This site posed a mixed chemical problem. Its strands put greasy valines beside acidic glutamates, while a nearby helix carried a positive arginine, so a binder had to cover nonpolar surface without stranding charges. The target was a prevent-host-death protein from a Gemmatimonadota bacterium, possibly just one domain of it, and the binder was a nanobody.

Target sequence: MAIRWASDRMNQLERAALERKRVVVERRGAEFVVVALAVRAGARGDVLVGRLPMTGEAMEFALAELDAVSILD

Starting nanobody: QVQLQESGGGLVQPGGSLRLSCAASGDTSGIRLVGWYRQAPGHQRELVAVKLAGGGTYYTESVKGRFTISRDNARKMVYLQMNSLKPEDTAVYYCNARRRRGSRDGFNYYDYWGQGTQVTVSS

Co-folded model of the target and the binder:
């Protein structure tokens, strides 16, 4: 079931990024733990910008592609 | 419904070890995330460790190398092995599980918490 992105959920995710919280995201059956950095508009809709805590690698996740999001803390 | 019950907390000297246990009951078939959080008096609750359904783990920096989260799905147990304990590890430790629900979407789905177990590290 695709996530329904409403303003309250967008606000929660944006606040998580401002506070640099960890977020678990699921995309196409894969799970990632990232430090949330920003939510920004992209060419194909809003994206979550995150960083892998183990490697520091930056990753972007189109919100429309996410199967699940869990904000940790 | 999922119910979580922690045990194994107690008083320990610096450098000591404890193993926390979390027993899950009810319908655990959809649990995707298990984790441990802690809260010291006067502080916000903080994440300690997470174990993902796919086996990946995450630890907050202050416990990395000292704590190990594990999960026994057959016994419906989650564990936190805490080694080389320090006074700053003193807190109430909470077990957490997140269950993916059937027809509802996956934004911050069902979040279950135990009641906590006290860990005190002092000489």
């Amino acid at each position: 079931m695709a996530i329904r992105w409403a303003s309250d959920r967008m606000n929660q995710l944006e606040r998580a990024a401002l506070e640099r919280k960890r977020v678990v995201v699921e995309r196409r059956g894969a799970e990632f733990v990232v430090v949330a950095l920003a939510v920004r508009a992209g060419a194909r809709g809003d994206v979550l910008v995150g960083r892998l805590p183990m490697t520091g690698e930056a990753m972007e996740f189109a919100l429309a592609e996410l199967d699940a999001v869990s904000i940790l803390d | 419904q999922v119910q979580l019950q922690e045990s194994g907390g107690g008083l320990v000297q610096p450098g000591g070890s404890l193993r926390l246990s979390c027993a899950a009951s009810g319908d655990t078939s959809g649990i995707r995330l298990v984790g441990w959080y802690r809260q010291a008096p006067g502080h916000q609750r903080e994440l300690v460790a997470v174990k993902l359904a796919g086996g990946g783990t995450y630890y907050t920096e202050s416990v990395k190398g000292r704590f190990t989260i594990s999960r026994d799905n057959a016994r419906k147990m989650v564990y936190l092995q805490m080694n080389s304990l320090k006074p700053e590890d003193t807190a109430v430790y909470y077990c957490n599980a997140r269950r993916r629900r059937g027809s509802r979407d996956g934004f911050n789905y069902y979040d279950y918490w135990g009641q906590g177990t006290q860990v005190t590290v002092s000489s």

Residues are numbered sequentially along each chain, without an antibody numbering scheme. Every structure and outcome here was computed, and none was measured. Each step made one change to the parent, the best design up to that point.

## Step 1: Arg100 in CDR3

Benchmarked against the parent, the arginine 100 to threonine variant ranked lower for predicted binding. Arg100 had formed a salt bridge with target Glu26, hydrogen-bonded to the backbone of Asp67 and leaned on Ala68. The variant could not be placed reliably, perhaps because threonine lacks both the reach and the charge. Arginine stayed.

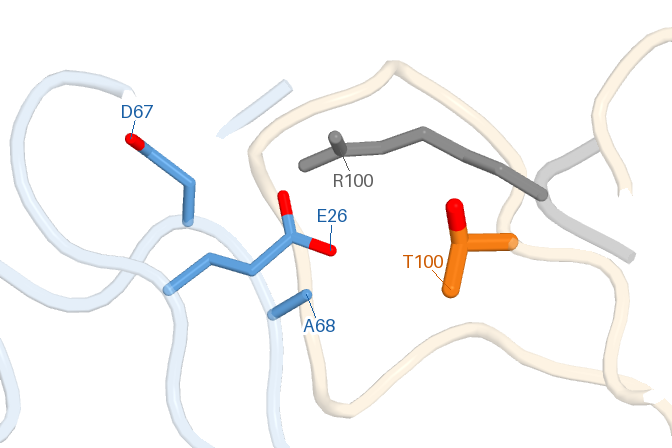
Arginine 100 to threonine, laid onto the parent's pose, with the old side chain gray, the new one orange and target Glu26, Asp67 and Ala68 blue. The close-ups each come from a single predicted structure, whose polar contacts are dashed; only those that persist from model to model count as bonds in the text.

## Step 2: Leu52 in CDR2

Per the model, leucine 52 to asparagine probably impaired recognition of the target severely. Leu52 had rested against target Val24, Glu31 and Val33, and the variant found no dependable pose. A polar amide was plausibly a poor cover for those valines, and the change was dropped.

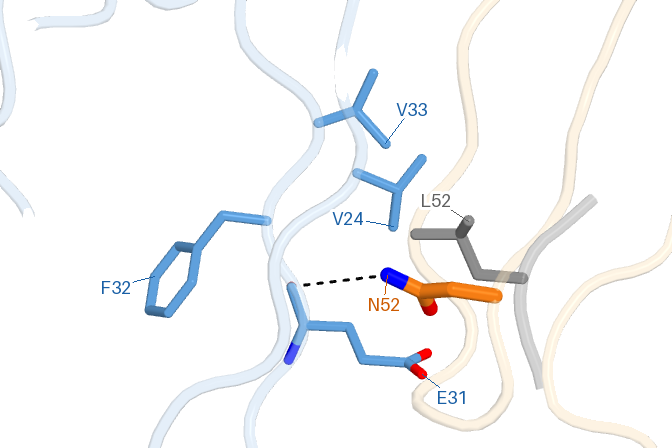
Leucine 52 to asparagine, with target Val24, Glu31, Phe32 and Val33.

## Step 3: A phenol at 52

With leucine 52 to tyrosine, predicted binding went down sharply. No trustworthy arrangement replaced leucine's contacts with target Val24, Glu31 and Val33. A flat, rigid ring may have fitted this patch badly, so leucine remained.

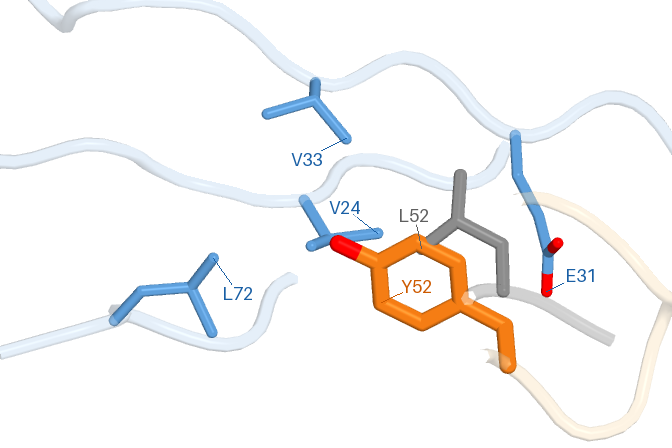
Leucine 52 to tyrosine, with target Val24, Glu31, Val33 and Leu72.

## Step 4: Leu33 in CDR1

The leucine 33 to tryptophan variant ranked about level with the parent for predicted binding. The indole kept leucine's contact with target Val24, reached Ser70 and hydrogen-bonded to Glu31. Elsewhere, binder Leu47 met target Arg22 and binder Arg98 met target Leu72, but binder Tyr109 lost its hydrogen bond to target Glu26. Gains and losses may have cancelled, and the parent was retained.

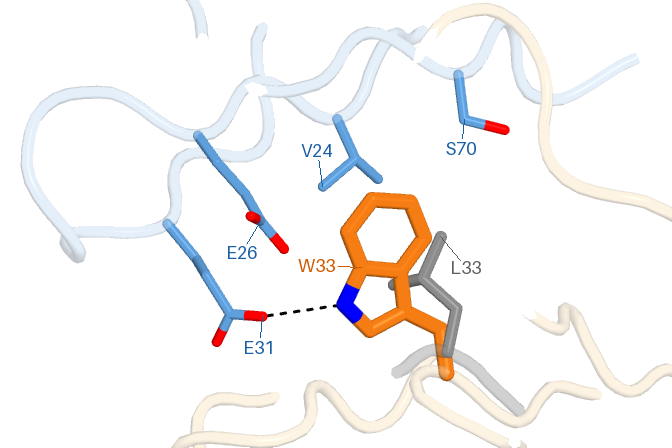
Leucine 33 to tryptophan, with target Val24, Glu26, Glu31 and Ser70.

## Step 5: An indole at 52

According to the model, leucine 52 to tryptophan probably weakened recognition. Leucine's seat on target Val24, Glu31 and Val33 gave way to an uncertain pose, and the change was discarded. Tryptophan cost less than the smaller tyrosine, so bulk alone could not explain this position.

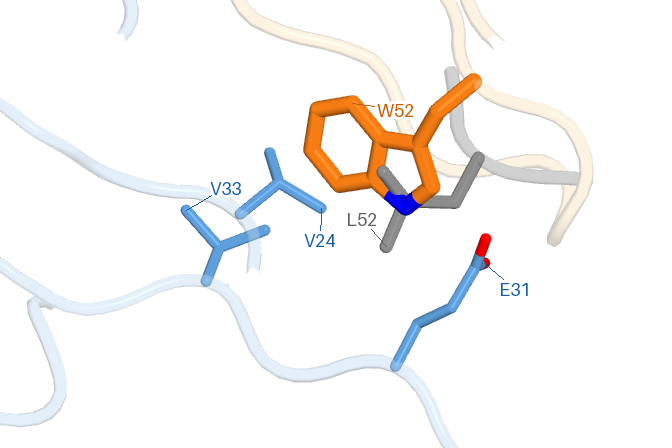
Leucine 52 to tryptophan, with target Val24, Glu31 and Val33.

## Step 6: An isomer at 52

Changing leucine 52 to isoleucine lowered predicted binding and was not kept. Isoleucine is just as greasy but branches closer to the backbone. Even so, the variant had no reliable pose, suggesting that the patch of target Val24, Glu31 and Val33 favored leucine's particular shape.

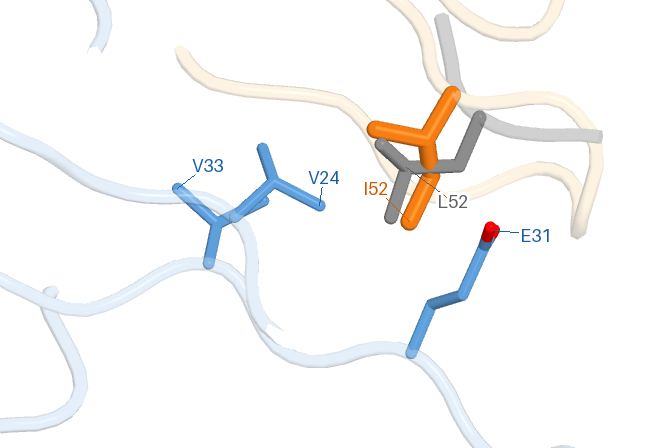
Leucine 52 to isoleucine, with target Val24, Glu31 and Val33.

## Step 7: A charge at 52

Set against the parent, leucine 52 to lysine ranked lower for predicted binding. Lysine could in principle pair with target Glu31, but no convincing pose emerged. Its charge may have been unwelcome beside target Val24 and Val33, which leucine had covered. The parent stood.

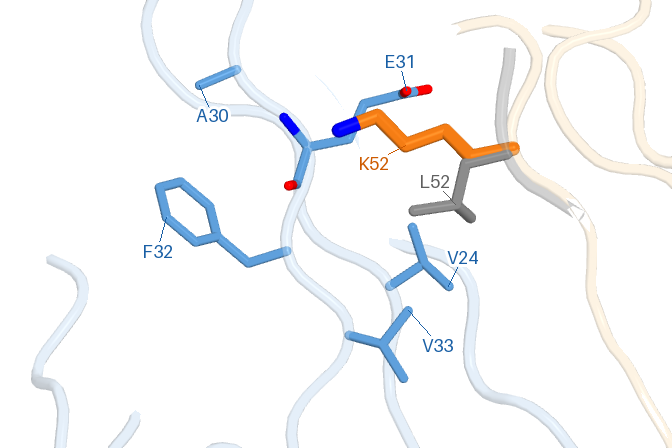
Leucine 52 to lysine, laid onto the parent's pose, with target Val24, Ala30, Glu31, Phe32 and Val33.

## Step 8: Ser103 in CDR3

Per the model, serine 103 to aspartate probably enhanced recognition, and the variant became the parent. Neither side chain touched the target consistently, although binder Arg98 gained a contact with target Leu72. The contacts did not really explain the result. One possibility is that an acid helped settle this arginine-rich loop.

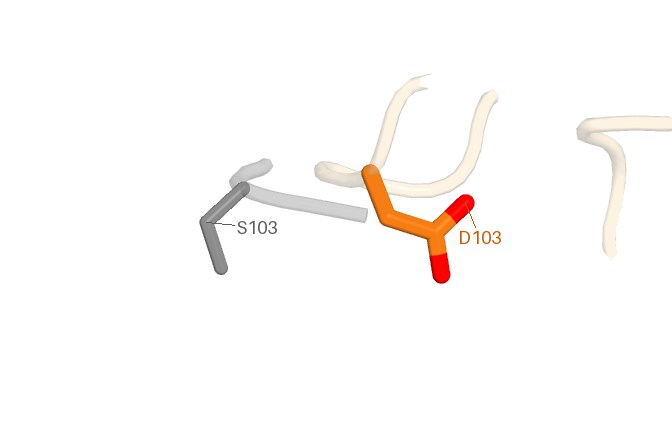
Serine 103 to aspartate, with the old binder laid onto the new pose and no target residue near enough to draw.

## Step 9: Gly106 in CDR3

With glycine 106 to proline, predicted binding rose sharply. Glycine had only grazed target Ile3, whereas proline nestled against Ile3, Arg4, Trp5 and Arg9. Its backbone also hydrogen-bonded to that of target Val69, a role that binder Asn108 gave up, and binder Val50 replaced Arg98 against target Leu72. Proline likely both added nonpolar surface and stiffened the loop in a useful shape. It was carried forward.

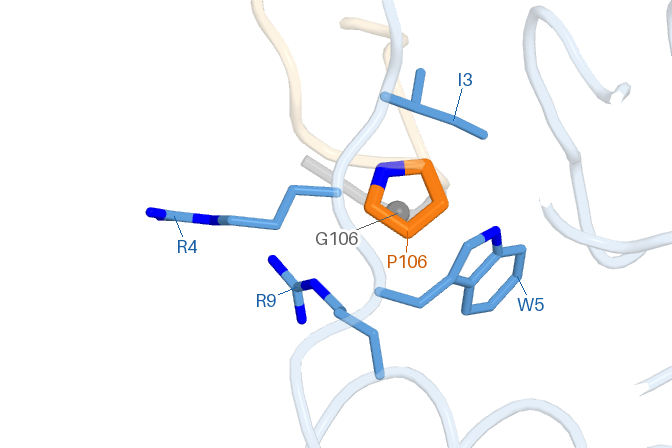
Glycine 106 to proline, with target Ile3, Arg4, Trp5 and Arg9.

## Step 10: Arg98 in CDR3

Compared with the new parent, arginine 98 to lysine ranked lower for predicted binding. Arginine had hydrogen-bonded to target Ser70 and the backbone of Ile71, but lysine merely brushed Ser70 and Leu72. Binder Val50 also left target Leu72, and new contacts from binder Arg32, Tyr37 and Arg100 did not compensate. Since the charge was unchanged, arginine's broad hydrogen-bonding tip probably mattered. Arginine stayed.

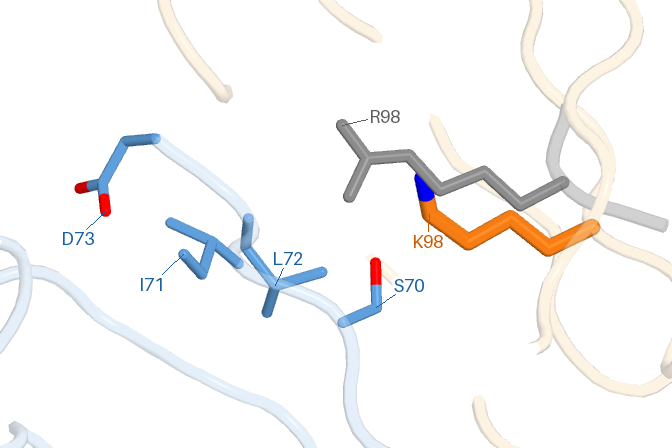
Arginine 98 to lysine, with target Ser70, Ile71, Leu72 and Asp73.

## Step 11: A smaller residue at 33

The model indicated that leucine 33 to valine probably improved recognition, and this became the parent. Valine touched target Val24 just as leucine had, so the gains lay elsewhere. Binder Tyr37 hydrogen-bonded to the backbone of target Leu72, while binder Leu47 and Leu52 reached target Arg22 and Phe32, respectively. Valine may have let its neighbors settle closer, though tryptophan's earlier tie argued against a simple size rule.

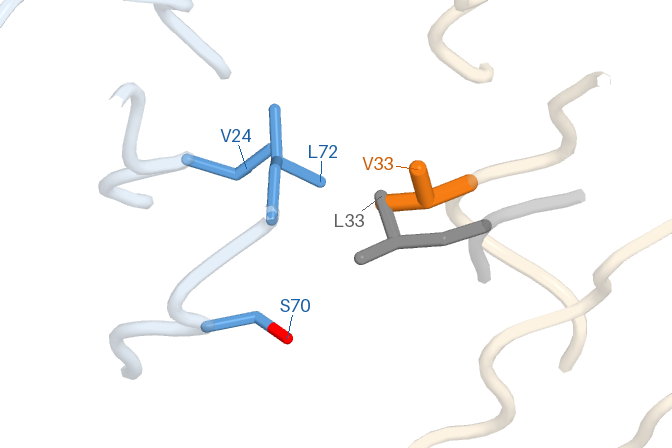
Leucine 33 to valine, with target Val24, Ser70 and Leu72.

## Step 12: A nonpolar residue at 100

Changing arginine 100 to leucine sent predicted binding far down, and the change was dropped. Arginine had paired with target Glu26 and lain against Ala68, while the leucine variant could not be positioned with confidence. Polar threonine and greasy leucine had now both lost ground, pointing to a need for a long, positive side chain.

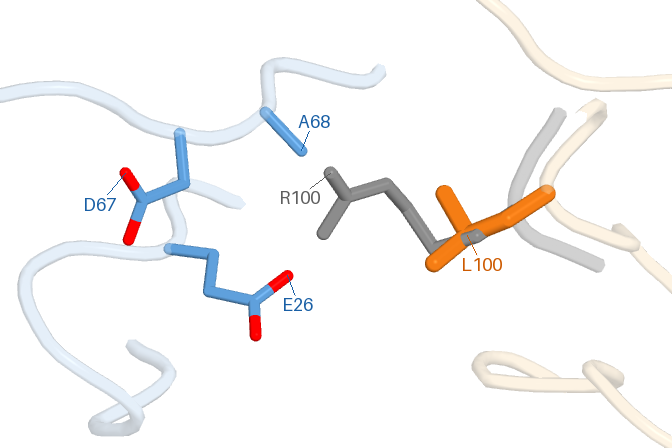
Arginine 100 to leucine, with target Glu26, Asp67 and Ala68.

## Step 13: Phe107 in CDR3

Benchmarked against the parent, phenylalanine 107 to methionine ranked lower for predicted binding. Methionine kept the ring's contacts with target Trp5, Arg9, Gln12, Val69 and Ile71 but missed Leu13. Binder Pro106 and Tyr109 also slipped from target Arg9 and Val69, respectively, although binder Arg104 gained target Ala2. A rigid ring probably filled the space between helix and strand better, and it was retained.

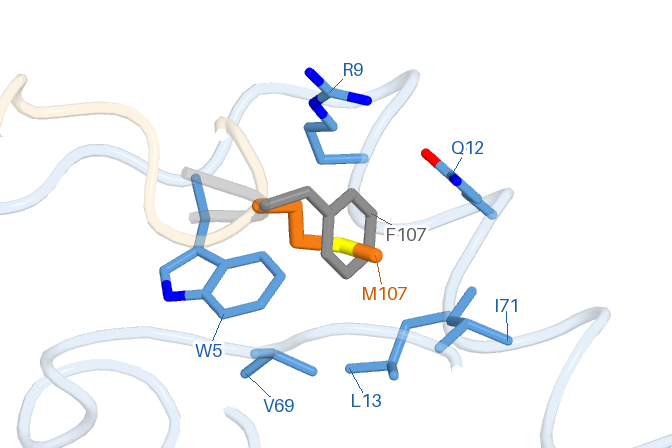
Phenylalanine 107 to methionine, with target Trp5, Arg9, Gln12, Leu13, Val69 and Ile71.

## Step 14: Arg32 in CDR1

Per the model, arginine 32 to asparagine probably impaired recognition greatly. Salt bridges to target Glu26 and Glu31 shrank to a hydrogen bond with Glu26. Binder Arg100 regained the backbone of target Asp67, but binder Arg104 let go of target Met1 and Arg4, and binder Pro106 left target Arg9. A short, neutral amide apparently could not serve the neighboring acids, so arginine stayed.

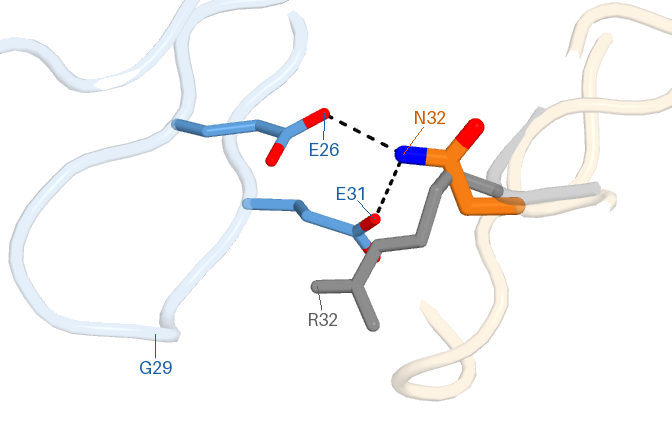
Arginine 32 to asparagine, with target Glu26, Gly29 and Glu31.

## Step 15: Asn108 in CDR3

With asparagine 108 to phenylalanine, predicted binding fell steeply. Asparagine had only skimmed target Ile3, Asp67, Ala68 and Val69, and the ring made no lasting contact. Binder Arg104, Pro106 and Phe107 lost touch with target Met1, Arg9 and Gln12, respectively, suggesting that asparagine had supported the loop's shape. The change was discarded.

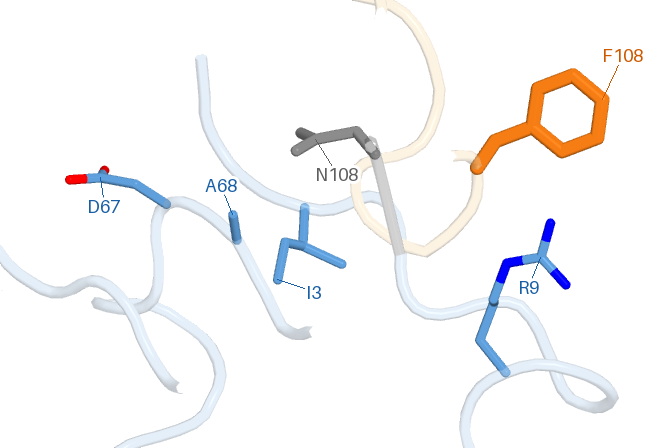
Asparagine 108 to phenylalanine, with target Ile3, Arg9, Asp67 and Ala68.

## Step 16: An imidazole at 52

Against the parent, leucine 52 to histidine ranked far lower for predicted binding. The nanobody adopted a different pose, in which histidine kept target Val24 and Glu31 but traded Phe32 and Val33 for Ala68 and a hydrogen bond to Ser70. The polar ring seemingly could not reproduce leucine's fit, and leucine remained.

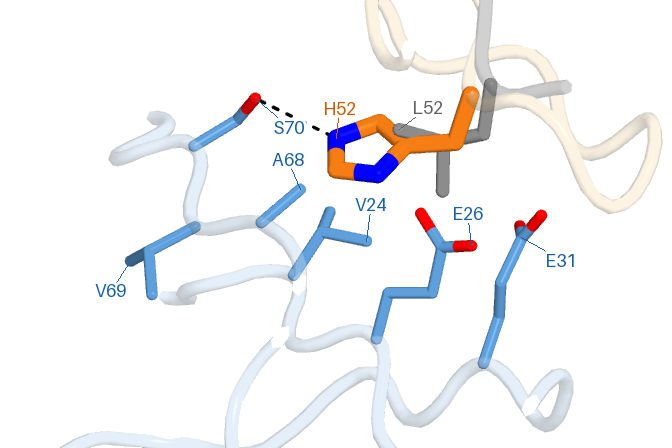
Leucine 52 to histidine, with the old binder laid onto the new pose, beside target Val24, Glu26, Glu31, Ala68, Val69 and Ser70.

## The resulting design

The best design combined serine 103 to aspartate, glycine 106 to proline and leucine 33 to valine. It ranked far above the start for predicted binding, with a confidently modelled interface.

Final nanobody: QVQLQESGGGLVQPGGSLRLSCAASGDTSGIRVVGWYRQAPGHQRELVAVKLAGGGTYYTESVKGRFTISRDNARKMVYLQMNSLKPEDTAVYYCNARRRRGDRDPFNYYDYWGQGTQVTVSS

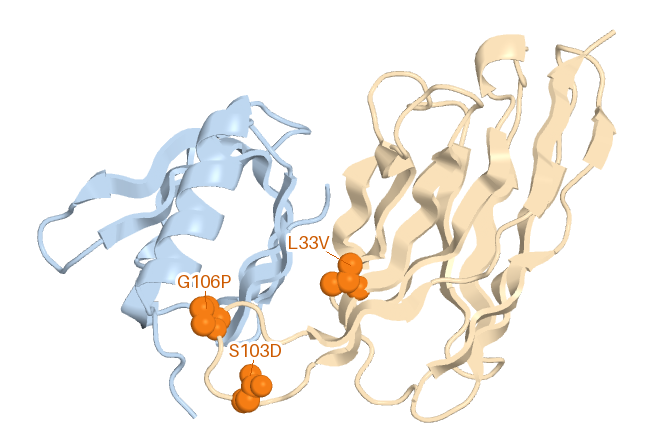
The final complex, with the target pale blue, the binder pale orange and the side chains that differ from the start as orange spheres.

The predictions favored arginines at binder positions 32 and 100, facing the target's acidic Glu26 and Glu31, and another at 98 to hydrogen-bond along target Ser70 to Leu72. Over target Val24 and Val33, they preferred leucine at binder position 52 to every alternative tried, with valine the best choice tested at 33. In CDR3, they favored Pro106 and an aromatic Phe107 against target Trp5, Arg9 and Val69, along with Asn108 and Asp103, which made little or no direct contact.

Binder Tyr37, Leu47 and Val50 around target Leu72, Tyr58 at target Arg22, Asp105 at target Arg9 and Tyr109 at target Glu26 also contributed to the modelled interface, but were never varied. The predictions advised against neutralizing the binder's Arg32 or Arg100, swapping Arg98 for lysine, reshaping Leu52, giving up the ring at 107 or adding a bulky one at 108.